Mutating a nanobody against a bacterial HIT domain protein

The surface this nanobody covers has two neighbouring parts. One is the target's N-terminal stretch, which runs through a short beta strand into a charged loop. The other is a helix near the C-terminus that mixes hydrophobic and charged side chains. The target is a HIT domain-containing protein from bacteria, and the sequence may be just one domain of it.

Target sequence: MQNVIYKDRDIYIEKQESQIPWLKIFTTEPYKELGDLPKELRVRLWDIYDIVESEMKSYYKPTKINMASFANIVSRVHIHVMARFEDDSHYPNPMWGEKLREATIELPDDKEFFERLVKALNS

Starting nanobody: QVQLVEYGGGSVQAGGYLRLSCVASGSDLSNYNRGWYRQAPGKERELVASIFPGGYAEYADSVKGRFTISRDNAKNTVYLQMNSLKPEDTAVYYCAASLLVSSPPDYWGQGTQVTVSS

Residues are numbered sequentially along each chain, not by an antibody scheme. Every structure and binding effect here comes from a prediction model, so treat them as plausible estimates that nobody has measured.

At the start, the binder's CDR1 meets the target helix, with Asn31 against Val118 and Tyr32 hydrogen bonded to Glu115. Its CDR2 lies over the target's strand and loop through Phe52, Tyr56 and Glu58, while Pro53 reaches the helix. In CDR3, Leu99 rests on the helix, Leu100 touches both helix and strand, and Val101 makes a backbone hydrogen bond to the target's Val4. Each round mutates the baseline, meaning the best design so far, and is compared with it.

Round 1. L100F has a strongly negative predicted effect. The binder's Leu100 packs against the target's Asn3, Ile5 and Phe114, where the N-terminal stretch meets the helix. With phenylalanine there, the model cannot place the nanobody reliably. Both side chains are hydrophobic, so shape is the likely problem: a flat, rigid ring may not fit where a branched leucine does.

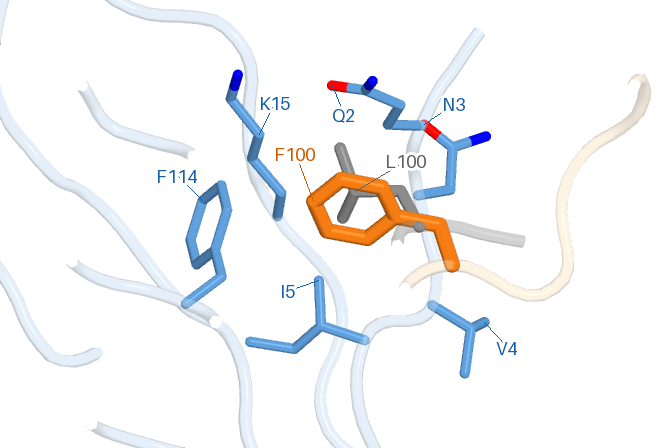
L100F beside the target's Asn3, Ile5 and Phe114, with the old side chain in gray, the new one in orange and target residues in blue. Each close-up shows one of several predicted models, with close polar atoms joined by dashes; the description keeps to bonds found in a majority of the models.

Round 2. E58H/V101M is a much poorer predicted binder. Glu58 in CDR2 forms a salt bridge with the target's Lys7, whereas the mostly neutral histidine holds no lasting contact. In CDR3, Met101 only grazes the target's Val4, and the backbone hydrogen bond is gone. The binder gains some contacts through Asn31 and Ser102, but these evidently do not compensate. Either mutation could account for the drop.

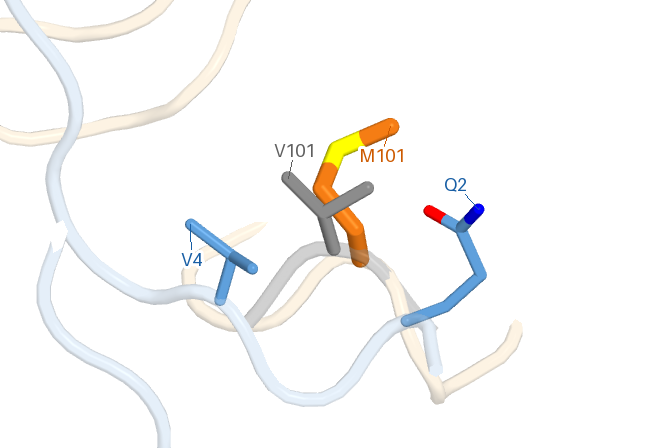
V101M with the target's Gln2 and Val4.

Round 3. With Y32P/Y56I, predicted affinity falls sharply. No dependable pose emerges, so only the old contacts can guide us. Proline cannot reproduce the hydrogen bond from the binder's Tyr32 to the target's Glu115, and it restricts the CDR1 backbone. Isoleucine lacks the broad ring that Tyr56 lays across the target's Lys7, Asp8 and Arg9. The two effects cannot be separated.

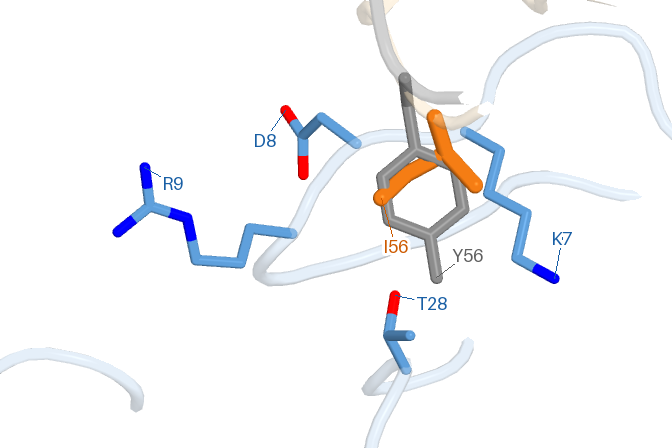
Y56I near the target's Lys7, Asp8, Arg9 and Thr28.

Round 4. Y56F is predicted to diminish binding. Phenylalanine keeps the packing on the target's Lys7, Asp8 and Arg9 and even adds Thr28, so the contacts do not explain the loss. The only chemical difference is the hydroxyl, which may suit this charged loop better than a bare ring edge does.

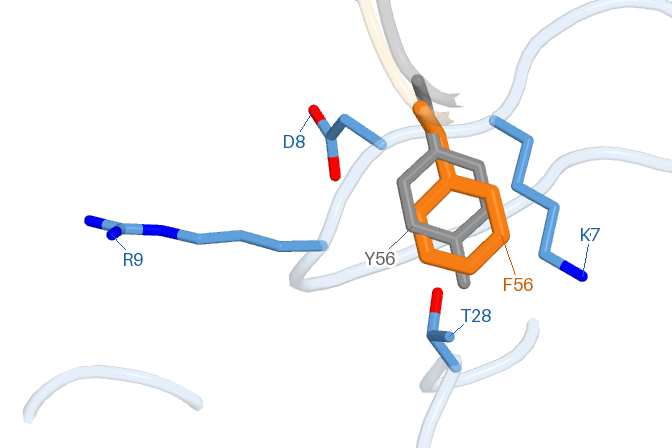
Y56F against the target loop at Lys7, Asp8 and Arg9, with Thr28 alongside.

Round 5. Computed binding goes down with Y56Q. Glutamine still reaches the target's Lys7 and Asp8 but loses Arg9, whose side chain is a good partner for an aromatic ring. Together with round 4, this suggests that the binder's position 56 benefits from both the ring and the polar tip of tyrosine.

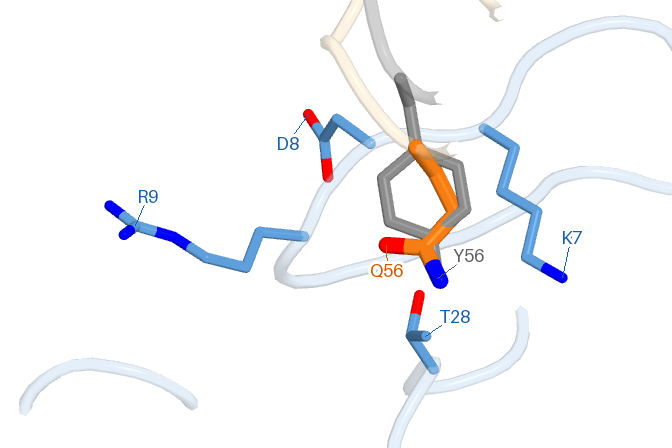
Y56Q with the target's Lys7, Asp8, Arg9 and Thr28.

Round 6. For Y56E/V101F, the predicted effect is strongly negative, and the model settles on no trustworthy pose. Glutamate might look attractive near the target's Lys7 and Arg9, but it gives up the ring and also sits near Asp8. Phenylalanine adds bulk just where the binder's Val101 brings its backbone up to the target's Val4. Either could be responsible. The starting design is still the baseline.

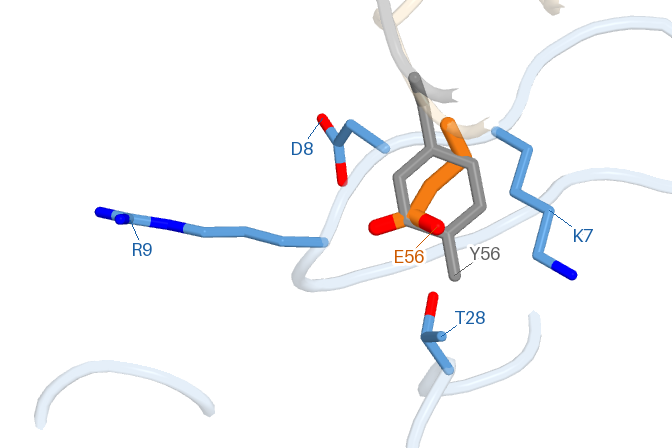
Y56E near the target's Lys7, Asp8, Arg9 and Thr28.

Round 7. G54R is predicted to boost binding. Gly54 in CDR2 only brushes the target's Asn122, while arginine packs on Asp8 and forms a salt bridge with it, despite lying close to the target's similarly charged Arg44.

The pose also shifts. The binder's Val101 gains a backbone hydrogen bond to the target's Ile5, Pro53 moves from Val118 to Asn122, Leu99 trades Lys111 for Val118, and Asn31 eases off Val118. The gain may therefore owe as much to the new seating as to the charge pair. G54R joins the baseline.

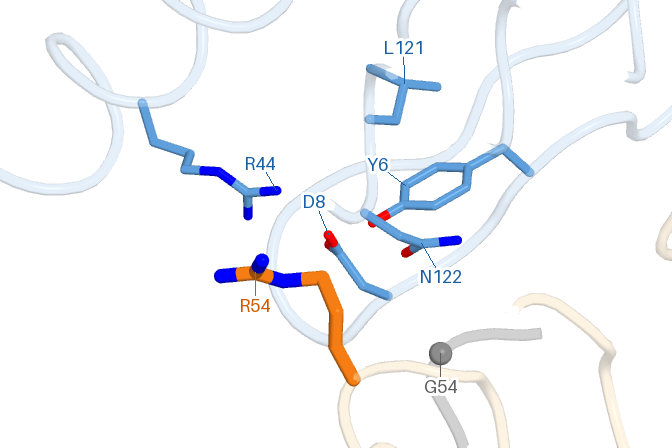
G54R among the target's Tyr6, Asp8, Arg44 and Asn122.

Round 8. Y56F, now in the Arg54 background, gives a poorer predicted binder. In this pose the binder's Tyr56 covers the target's Lys7, Asp8, Arg9 and Thr28, and phenylalanine keeps all but Lys7. Since the same mutation lost ground in round 4 with Lys7 contact intact, the missing hydroxyl is the more consistent explanation.

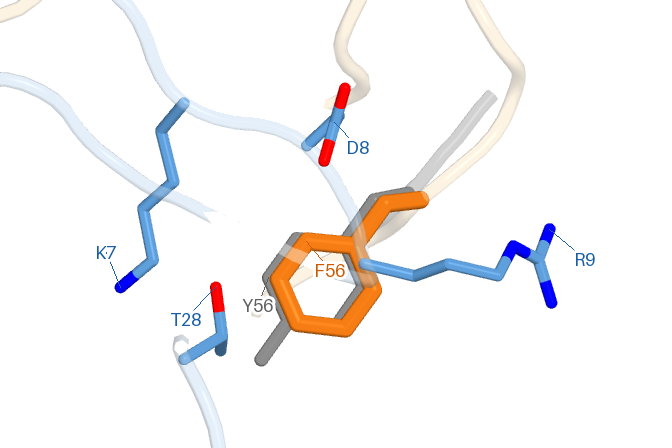
Y56F with the target's Lys7, Asp8, Arg9 and Thr28.

Round 9. Predicted affinity rises with P53A. Pro53 in CDR2 packs on the target's Asn122, which alanine scarcely reaches, and the binder's Tyr56 also slips off Lys7. These thinner contacts do not account for the improvement. One possibility is that removing the proline ring lets CDR2 relax beside the target strand. The baseline now carries P53A/G54R.

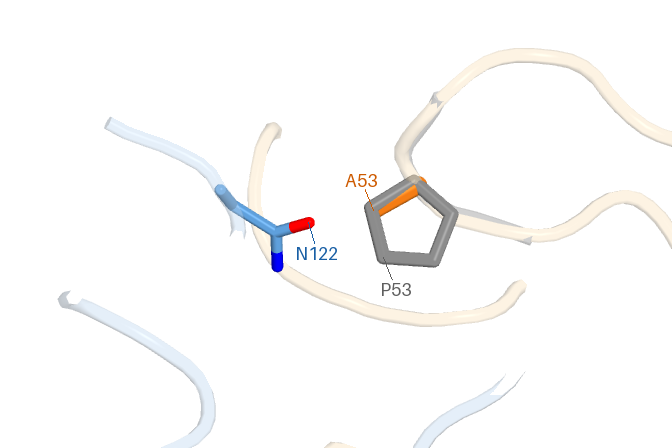
P53A next to the target's Asn122.

Round 10. N31Y/Y56F sends computed binding down. In CDR1, Tyr31 packs properly on the target's Val118, Lys119 and Asn122, which asparagine only skims. Phe56 picks up the target's Lys7 and drops Thr28. Elsewhere the binder's Tyr32 and Phe52 gain contacts, while Arg54 loses its packing on Asp8 and Val101 loses its packing on Ile5 and Tyr6. Y56F has already been unfavorable alone, so this result says little about Tyr31 itself.

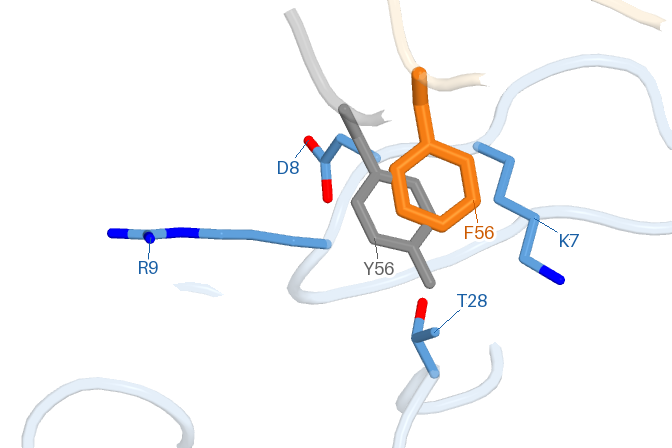
Y56F beside the target's Lys7, Asp8, Arg9 and Thr28.

Round 11. F52D is predicted to diminish binding severely. Phe52 in CDR2 packs against the target's Lys7, and with aspartate the model finds no convincing complex. An acid beside a lysine sounds sensible, but much of a lysine side chain is hydrocarbon. The binder probably needs a nonpolar surface against that stem, and its Glu58 is already placed to meet the charge.

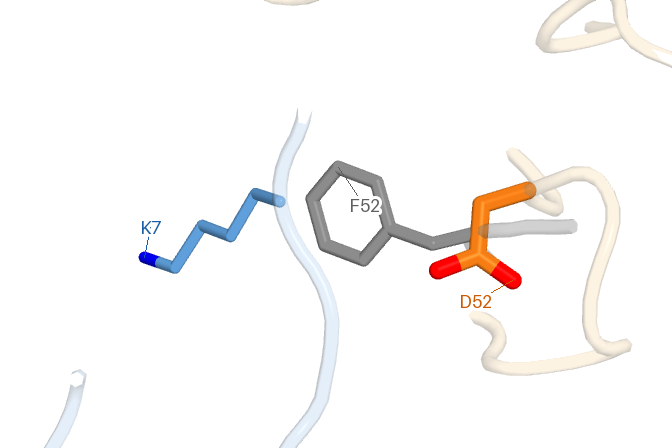
F52D beside the target's Lys7.

Round 12. The predicted effect of S102R is negative. Ser102 in CDR3 hydrogen bonds to the backbone of the target's Gln2 and Val4, pairs its own backbone with Val4, and packs on Asn3 and Val4. Arginine keeps only a faint touch on Asn3, probably because it is too long to bond so close to the main chain. The binder's Arg54 also loses its salt bridge to Asp8 and lies against Tyr6 and Asn122 instead.

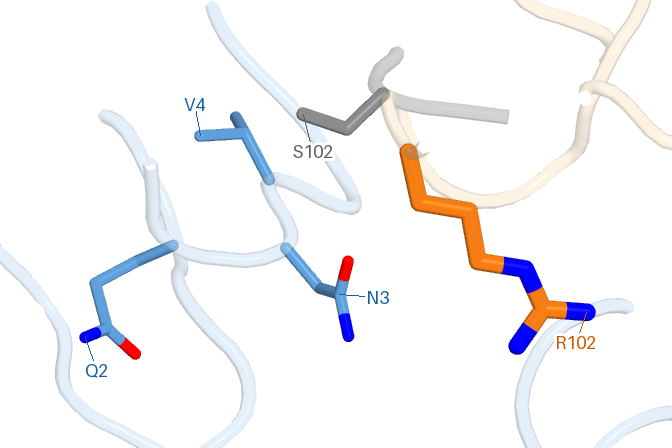
S102R with the target's Gln2, Asn3 and Val4.

Round 13. S102D leaves predicted affinity about where it was. Aspartate hydrogen bonds to the backbone of the target's Asn3 and Val4, packs on Gln2 and Val4, and preserves the main-chain pairing at this position, although the binder's Val101 loses its own bond to Val4. A short side chain that accepts hydrogen bonds seems to be what works here. With no gain, the baseline keeps serine.

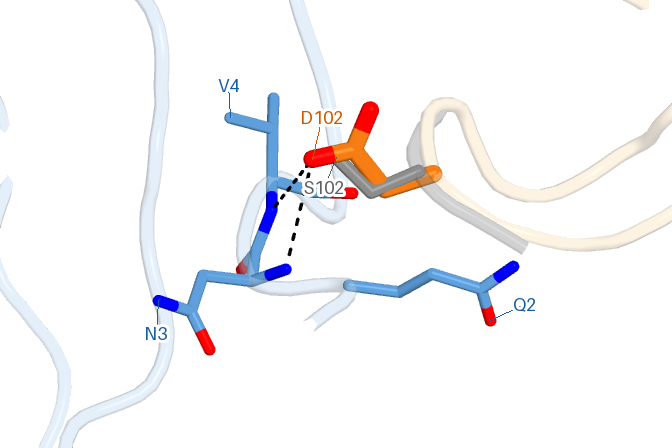
S102D against the target's Gln2, Asn3 and Val4.

Round 14. L100W makes a far poorer predicted binder. The binder's Leu100 sits against the target's Ile5 and Phe114, and tryptophan leaves the model without a credible pose. As with phenylalanine in round 1, the likely reading is that this hydrophobic spot has no room for an aromatic ring.

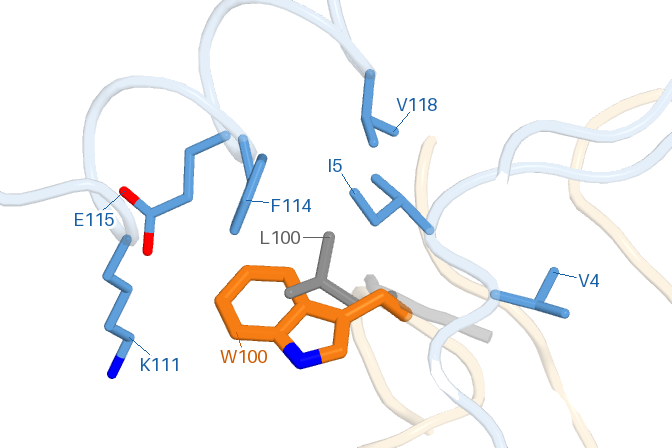
L100W among the target's Val4, Ile5, Phe114, Glu115 and Val118.

Round 15. Computed binding drops steeply with R54Y/V101G, and no reliable pose remains. Tyrosine cannot make the salt bridge from the binder's Arg54 to the target's Asp8. Glycine removes the Val101 side chain that packs on the target's Val4, Ile5 and Tyr6, and may loosen the backbone that bonds to that stretch. Valine favors an extended chain, so it plausibly suits this job, but the blame cannot be assigned to either mutation alone.

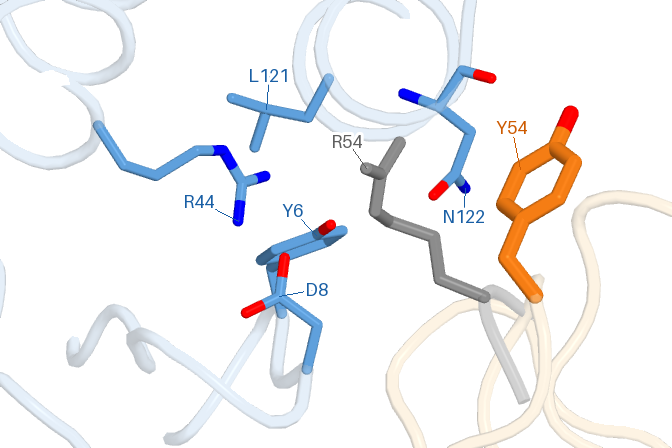
R54Y, with the variant laid onto the earlier design's pose, near the target's Tyr6, Asp8 and Arg44.

Round 16. R54G has an essentially neutral predicted effect. The salt bridge to the target's Asp8 disappears, but so does the close approach to Arg44, and the pose shifts so that Gly54 makes a backbone hydrogen bond with Lys7. The binder's Asn33 gains a bond to the backbone of Ile5, and Asn31 and Phe52 gain packing, while Leu99, Leu100 and Val101 each lose some. With Ala53 in place, arginine appears dispensable, perhaps because backbone bonding can substitute for it. The baseline retains Arg54.

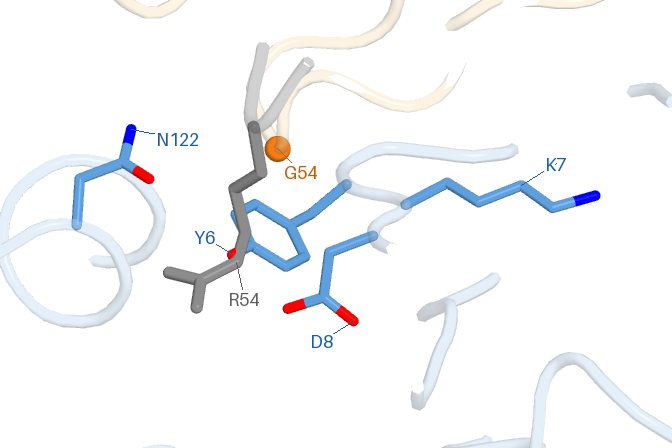
R54G, with the old binder laid onto the new pose, beside the target's Tyr6, Lys7, Asp8 and Asn122.

Round 17. N31Y/G55D is a better predicted binder. Where Asn31 only skims the target helix, Tyr31 packs along Val118, Lys119 and Asn122 and hydrogen bonds to Glu115. Gly55 in CDR2 has no stable contact, and Asp55 just grazes the target's Arg9, where its negative charge may be welcome.

The binder's Ala53 now packs on the target's Tyr6 and makes a backbone hydrogen bond with Lys7. Arg54 loses its salt bridge to Asp8 and packs on Arg44, while Tyr56 leaves Thr28. Tyr31 has the more obvious new contacts, but neither mutation is tested alone, so the credit belongs to the pair. Both enter the baseline.

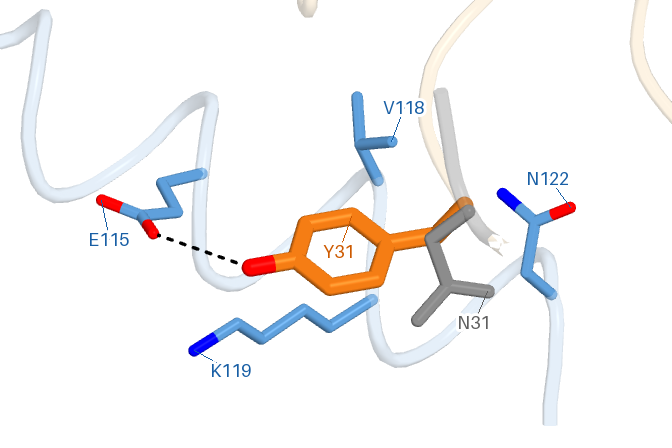
N31Y along the target's Glu115, Val118, Lys119 and Asn122.

Round 18. With F52L, computed binding holds roughly steady. Leucine packs on the target's Lys7 just as phenylalanine does. Set beside the aspartate in round 11, this suggests that the binder's position 52 needs hydrophobic bulk but not necessarily a ring. Phe52 stays.

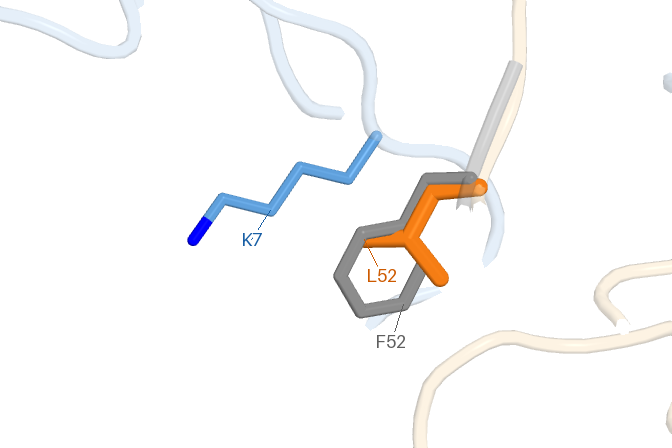
F52L against the target's Lys7.

The best design overall comes from round 17 and carries N31Y/P53A/G54R/G55D. Its predicted binding is far better than that of the starting nanobody, and its interface is modelled with confidence.

Final nanobody: QVQLVEYGGGSVQAGGYLRLSCVASGSDLSYYNRGWYRQAPGKERELVASIFARDYAEYADSVKGRFTISRDNAKNTVYLQMNSLKPEDTAVYYCAASLLVSSPPDYWGQGTQVTVSS

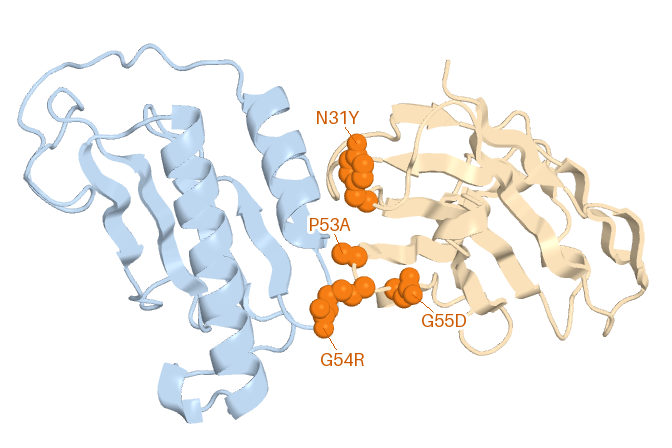
The whole final complex, with the target in pale blue, the binder in pale orange and the side chains that differ from the start as orange spheres.

So what does this target want? The predictions favor a binder that hydrogen bonds to the backbone of its N-terminal stretch. Val101 and Ser102 do this around the target's Val4 and Ile5, and Ala53 does it at Lys7. Position 102 accepts a short polar residue, serine or aspartate, and fares worse with arginine. Valine is the safest choice at 101, though its replacements all come paired with other mutations. At 100, leucine fits against the target's Ile5 and Phe114, and large aromatics are best avoided.

Around the target's Lys7, Asp8 and Arg9, the predictions favor a hydrophobic residue at binder position 52, alanine over proline at 53, and tyrosine at 56, with Glu58 retained as the partner for Lys7. Avoid aspartate at 52 and the loss of either ring or hydroxyl at 56. Arginine at 54 helps in the starting background, but its salt bridge is absent from the final model. On the target helix, the favored design rests Leu99 on Glu115 and Val118 and lays Tyr31 along the surface from Glu115 to Asn122, a tyrosine whose predicted benefit is seen only together with Asp55.